The target is the YubB ferredoxin-like domain-containing protein from the Terrabacteria group.

Target sequence: MGYYVRIEETASNFKIKKENFERGYEIVCDLNRHDYLKHGGKFGGDPTPKPADSKSCAGNPDVWFSWMPWNYDELCGNLVEVLEMVGFGVEFDDAGNISGLSYDDKTGCEETFLNALKPVIEEGSYLTWAGEEGGEWGMVF

Starting binder sequence: MDRAAFGKRIRELREEAPNLSKEERIARLKEIFREFGVKIPPLEQLSPDVELTFEPGYIRIDIYARQ

Here is the predicted structure of the unmutated complex.
């Protein structure tokens, strides 16, 4: 059983502007090149060759982020789909910006993806987190 | 609250932080949080046993609730 964490939405203030969604998507797709950040996967044996028709940035189909498909960058078509696959719920304002994130799931790669997205997260955004055993922490971007 | 102004104050603290003690960093964070009404973590819980990490992209603040 994994450790569960959640965003305290009423104690958070988060924004990614719609005009930065494409840049954010490029960032999270490029993130898939970095195997040293990955902790899921198949251990031992010879590496599985990457399929010849794959468009994924990943070079190694045998390792992946947590529960993400190894080729999430070719399965998802935009930033929001990647965030949802990580485990985030995404909320929007009237202009179509991301104006909130929710999370309530096992801890996995959520912080890795958020850290990579810093260039497109509006400065001054913050998220408050709670763990299932009463721990609390925050991220201030 | 003014997110951009808050972000600027946090960025300035992040830039100054290598020259500050942990206690000074906590005191500056409390001042900024109070000024902008930010409640993460609660100001009274920012104490010497709070873990404070200045990452390139964000500040991580860990608070452990007493039971």

All structures and binding outcomes here are computed predictions, not measurements.

The first step makes the binder replacements Arg14→Met, Gly57→Leu and Tyr58→Thr, and their predicted effect on binding is a reduction. In the starting design, which is the current lead, helical Arg14 hydrogen-bonds to the backbone of target Val140, loop residue Gly57 grazes the target, and Tyr58 on strand 2 rests against target Asn115, Met139 and Phe141. The variant has no reliable placement, perhaps because methionine cannot make that bond and threonine covers less surface.

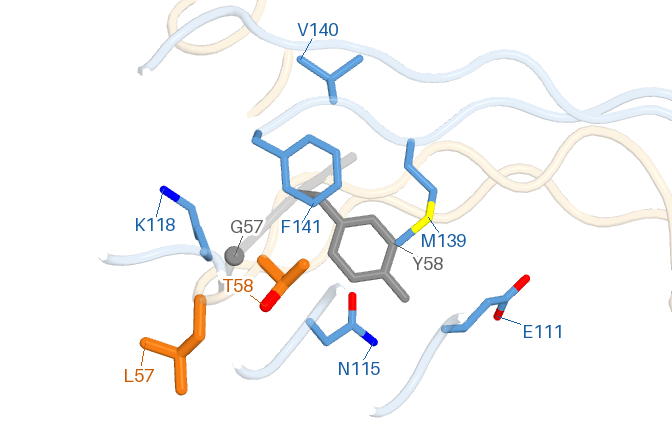
Tyr58→Thr and Gly57→Leu near target Asn115, Met139 and Phe141, with old side chains gray, new ones orange and target residues blue. In every panel, a dashed line is a polar contact in that particular model; the text counts only contacts that most of the models share.

The binder is next altered by Val38→Leu, Tyr58→Ala and Ile59→Ala, and its predicted grip loosens. In the lead, loop residue Val38 lies against target Tyr126, and Ile59 pairs backbone to backbone with target Val140. No convincing complex emerges. Alanine could keep that pairing in principle, but two alanines strip much of the strand's bulk.

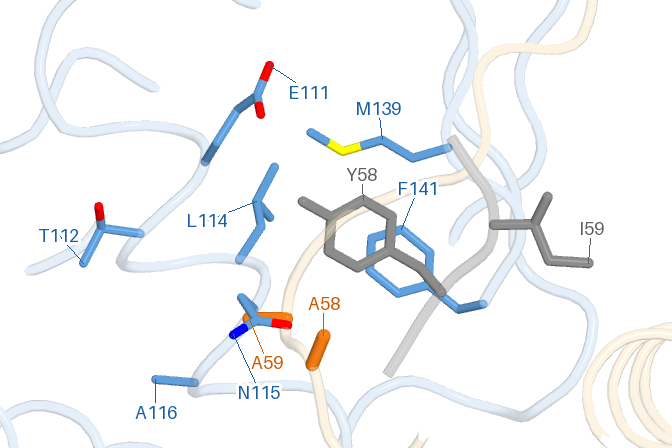
Tyr58→Ala and Ile59→Ala, laid onto the earlier pose, near target Asn115, Met139 and Phe141.

As a variant of the current lead, Phe6→Glu with Arg11→Tyr and Asp62→Ala is a weaker predicted binder. On helix 1, Phe6 sits against target Gly124, Tyr126 and Val140, while Arg11 forms a salt bridge with target Glu123. Asp62, on strand 2, makes little contact. The variant's position is uncertain, plausibly because a charge enters a nonpolar patch and the salt bridge becomes impossible.

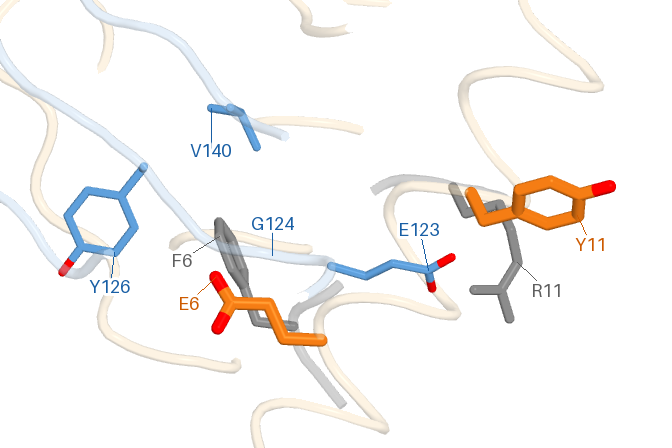
Phe6→Glu and Arg11→Tyr near target Glu123, Gly124, Tyr126 and Val140.

In this model, Arg3→His with Ile40→Thr appears to leave the binder no better or worse at binding, so the lead stands. On helix 1, histidine keeps arginine's hydrogen bond to target Asn13. It gives up packing on target Lys15, Glu123 and Gly124, but also removes a positive charge near Lys15, which may compensate. Loop residue 40 and Phe6 both lose their packing on target Tyr126.

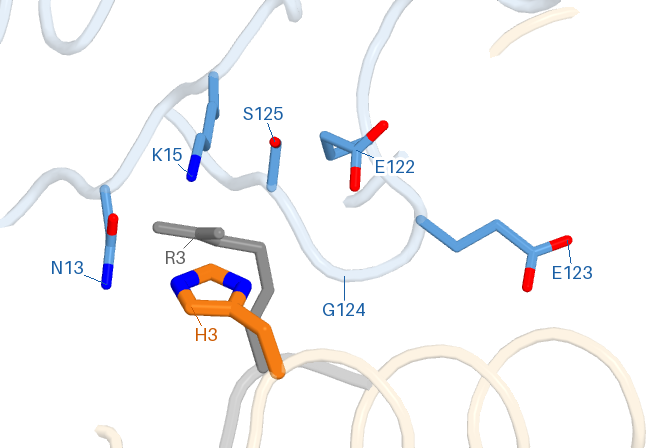
Arg3→His near target Asn13, Lys15 and Glu123.

The computed effect of Arg3→Ala, Ile40→Tyr and Arg60→Ser, judged against the current lead, is weaker binding. Arg60, on strand 2, normally forms a salt bridge with target Glu111 and leans on target Trp137. Serine is too short and uncharged to substitute, and alanine cannot reproduce Arg3's hydrogen bond. With no dependable pose, the part played by Tyr40 is unclear.

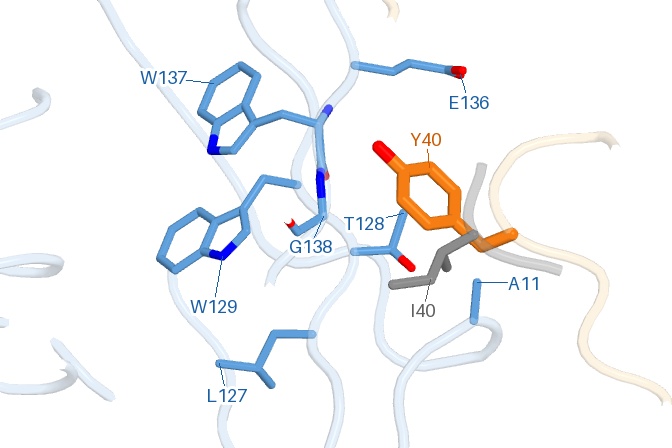
Ile40→Tyr, laid onto the earlier pose, near target Thr128, Glu136 and Gly138.

Tyr58→Asn and Ile61→Leu then alter strand 2, and the modelled grip slackens. Ile61 pairs with the backbone of target Gly138 in the lead, whereas the variant finds no settled position. Asparagine lacks tyrosine's broad ring, and leucine favors strands less than isoleucine does, so either could be responsible.

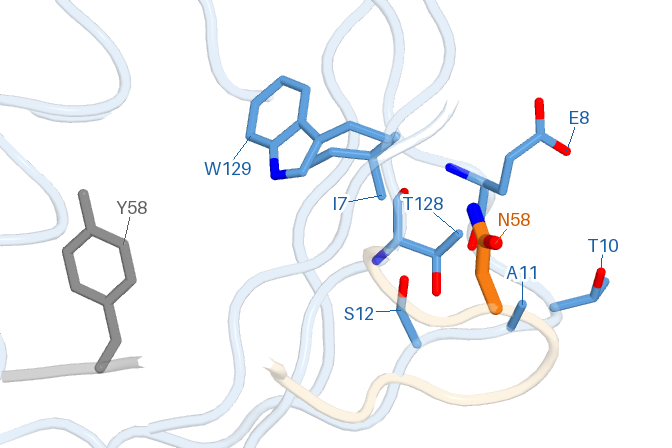
Tyr58→Asn, laid onto the earlier pose, with target Glu8, Ala11 and Thr128.

The variant carrying Arg14→Met, Val38→Ile and Asp62→Asn is predicted to bind more weakly than the current lead. It cannot be placed with confidence. Losing Arg14's hydrogen bond to the target backbone is again a possible cause, although extra bulk beside target Tyr126 could also matter.

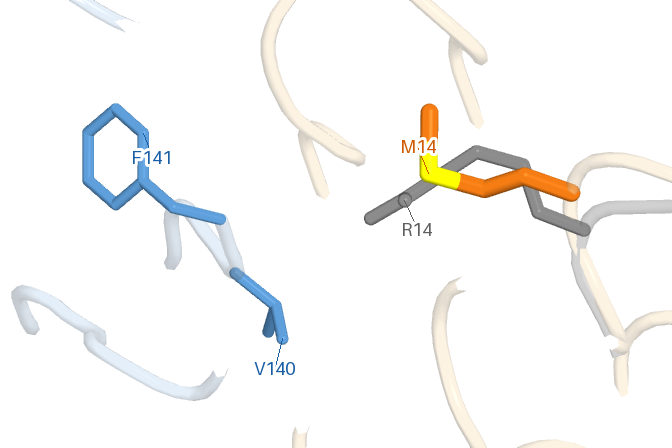
Arg14→Met near target Val140 and Phe141.

Lys8→Glu, Pro42→Lys and Ile61→Val appear in the model to leave the binder better at binding, and this variant becomes the current lead. Pro42, in the loop, only brushed target Glu136. Lysine packs against that acidic residue and hydrogen-bonds to the backbone of target Gly134. Val61 keeps the strand pairing and now also nestles against target Gly138, while helical position 8 loses its faint touch on target Glu123. The gains seem to outweigh the packing that Phe6 and Ile40 lose on target Tyr126.

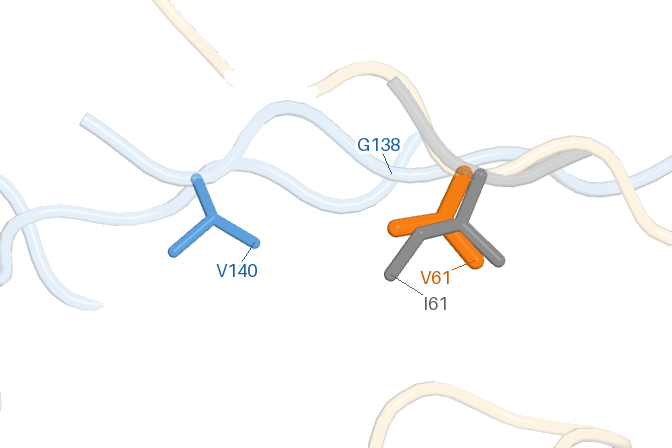
Ile61→Val near target Gly138 and Val140.

For Phe33→His, Val38→Ala and Ile40→Met, the predicted effect on binding is a decline. Phe33, on helix 2, packed against target Val140 and Val38 against target Tyr126, but their replacements hardly reach these partners. Met40 gains packing on target Tyr126 and Gly138, yet Lys42 loses its bond to Gly134 and Pro41 loses packing too. Thinner nonpolar coverage may explain the result.

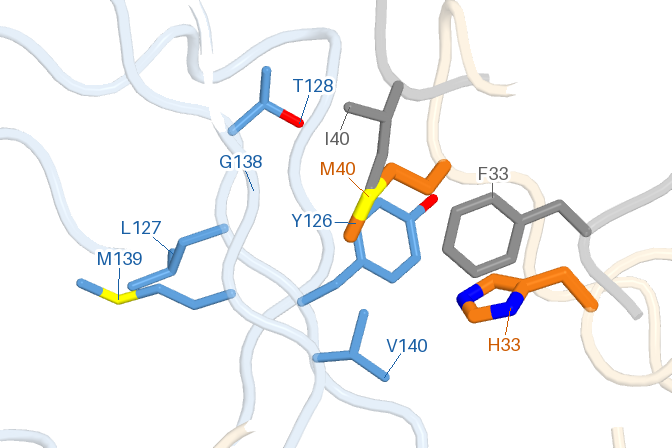
Ile40→Met and Phe33→His near target Tyr126, Gly138 and Val140.

The binder is altered by Arg3→Met, Phe6→Ile and Arg60→Asn, and its predicted grip is greatly loosened. No trustworthy complex forms. The side chains that bonded to target Asn13 and Glu111 are gone, along with the ring against target Gly124 and Val140, probably weakening helix and strand together.

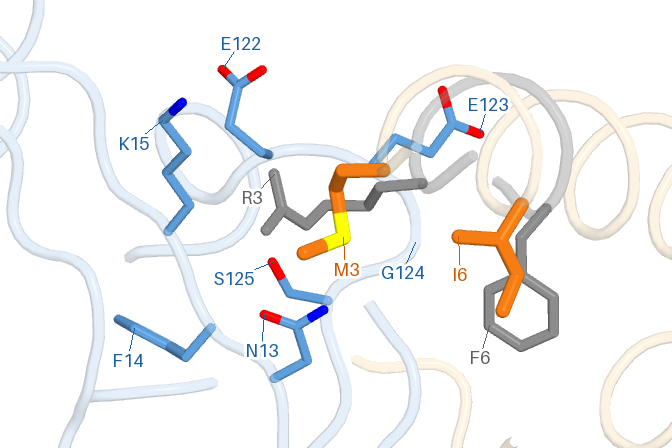
Arg3→Met and Phe6→Ile near target Asn13, Lys15 and Gly124.

As a variant of the current lead, Ile26→Val with Lys39→Val is a stronger predicted binder, and it takes over as lead. Position 26, on helix 2, has no lasting target contact, and loop position 39 only skims target Ala11, before and after. The benefit is presumably indirect. Phe6 regains target Tyr126, Ile40 packs on target Glu136, and Lys42 adds a backbone hydrogen bond with Glu136, although Pro41 loses packing on target Ala11 and Thr128.

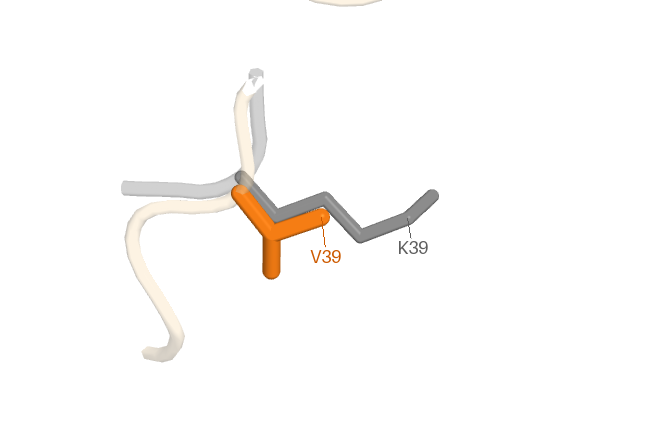
Lys39→Val, with no target residue close enough to be drawn.

In this model, Glu55→Leu, Tyr58→His and Ile59→Val appear to leave the binder much worse at binding. Glu55, on strand 1, was only lightly touching target Asn115, and valine should permit Ile59's backbone pairing, yet the pose becomes unreliable. Histidine may be too small and polar for Tyr58's place against target Met139 and Phe141, though Tyr58 is never replaced alone.

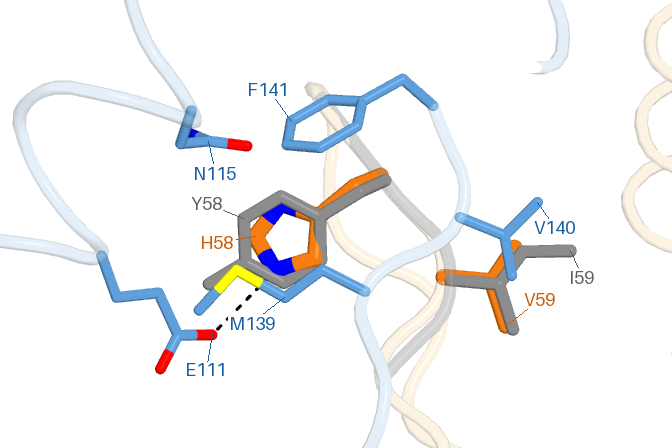
Tyr58→His and Ile59→Val near target Asn115, Met139, Val140 and Phe141.

The computed effect of Ile40→Ser, Pro56→Ile and Arg60→Lys is a large reduction in binding. The variant has no credible placement. Serine offers little to replace Ile40's packing on target Glu136, and removing Pro56, at the fringe near target Asn115, may relax the turn before strand 2. Lysine keeps the charge that suits target Glu111 but lacks arginine's flat, multiply bonding tip.

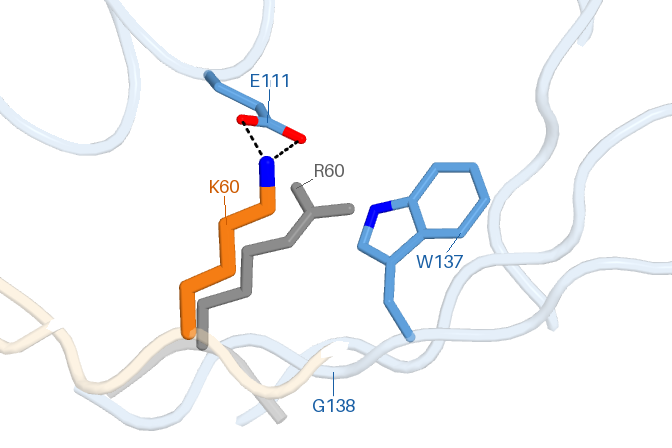
Arg60→Lys near target Glu111 and Trp137.

The next step brings Ala4→Gly, Ile40→Met and Asp62→Asn. The predicted grip tightens, making this the current lead. Flexible Met40 lies against target Thr128 and Gly138 instead of Glu136. Asn62 packs on target Pro47, where aspartate only grazed target Trp137, and Tyr58 gains a hydrogen bond to target Glu111. Helical position 4 stays marginal. Met40 and Asn62 each appeared earlier in a losing variant, so a combination's failure need not condemn every member.

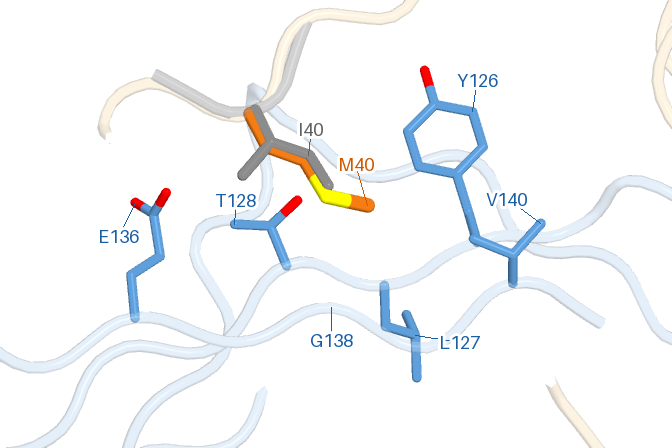
Ile40→Met near target Thr128, Glu136 and Gly138.

The variant with Met1→Ile and Ile63→Lys is a far weaker predicted binder than the current lead. Terminal position 1 brushes target Asn13 and Tyr126 either way. On strand 2, position 63 loses a faint touch on target Pro47 and stays marginal at Glu136, while Pro41 gains packing on target Ala11. These small shifts do not explain so large a drop.

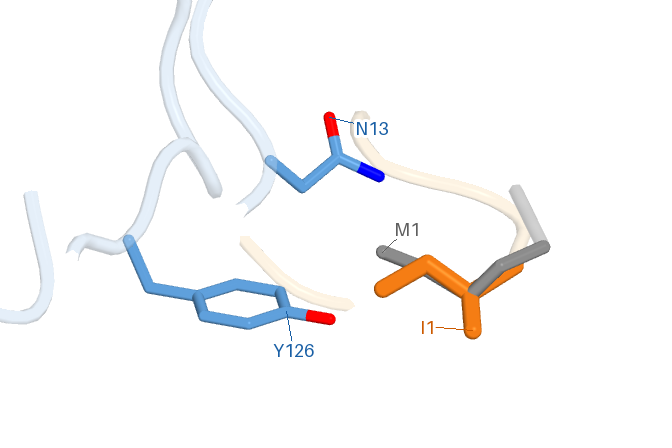
Met1→Ile near target Asn13 and Tyr126.

Arg3→Tyr, Phe6→Glu and Arg60→Lys appear in the model to leave the binder much poorer at binding. Tyr3 keeps the bond to target Asn13 and packs broadly, but Glu6 loses target Tyr126 and Val140. Lys60 preserves the salt bridge with target Glu111 while missing the hydrogen bond that Arg60 now makes to the backbone of target Gly45. The loop also loses contacts with target Glu136 and Gly138. Keeping the salt bridge is evidently not enough here.

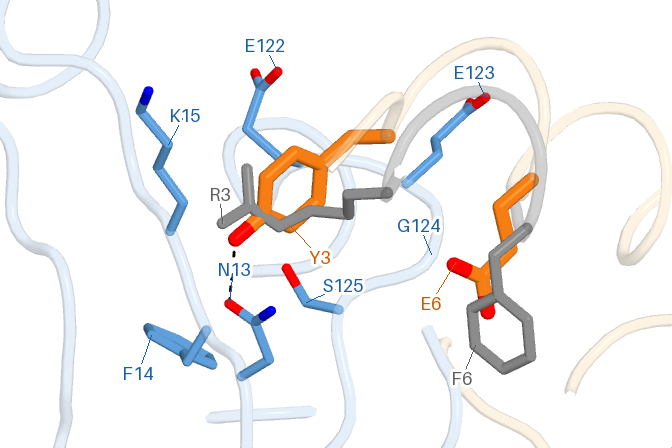
Arg3→Tyr and Phe6→Glu near target Asn13, Lys15, Glu123 and Gly124.

The predicted effect of Phe33→Lys, Leu43→Ala and Ala65→Leu, judged against the current lead, is a steep fall in binding. The model cannot settle on a pose. Loop residues Leu43 and Ala65 had little or no target contact, so suspicion falls on placing a charge where Phe33 covered target Val140, though disturbed folding is also possible.

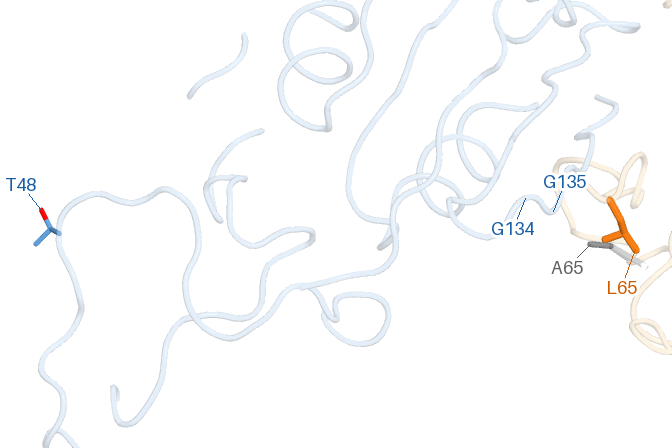
Ala65→Leu near target Thr48, Gly134 and Gly135.

The best design overall carries Ala4→Gly, Lys8→Glu, Ile26→Val, Lys39→Val, Ile40→Met, Pro42→Lys, Ile61→Val and Asp62→Asn. It has a confidently modelled interface and is predicted to bind far better than the starting design.

Final binder sequence: MDRGAFGERIRELREEAPNLSKEERVARLKEIFREFGVVMPKLEQLSPDVELTFEPGYIRVNIYARQ

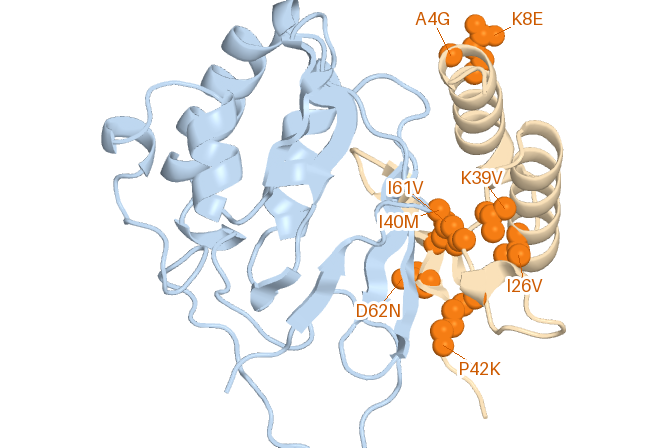
The final complex, with the target pale blue, the binder pale orange and side chains that differ from the start as orange spheres.

The predictions favor a binder strand that pairs with target Gly138 and Val140, here through Val61 and Ile59. That strand presents a large aromatic, Tyr58, to target Asn115, Met139 and Phe141, and Arg60 to target Glu111, Trp137 and Gly45. Beside it, binder Phe6, Ile10, Phe33 and Val38 give nonpolar cover to the target's Tyr126 and Val140 patch. At the rim, the models favor a hydrogen-bonding side chain at position 3 for target Asn13 and a positive one at position 11 for target Glu123. They also favor Met40 and Lys42 in the loop along the target's Thr128 and Gly134 to Gly138, and neutral Asn62 by target Pro47.

Because replacements always come in groups, the cautions are inferences. The predictions argue against charged or smaller side chains at binder positions 6 and 33, shrinking Tyr58, exchanging Arg60 even for lysine, and assuming that a residue with little target contact is free to change.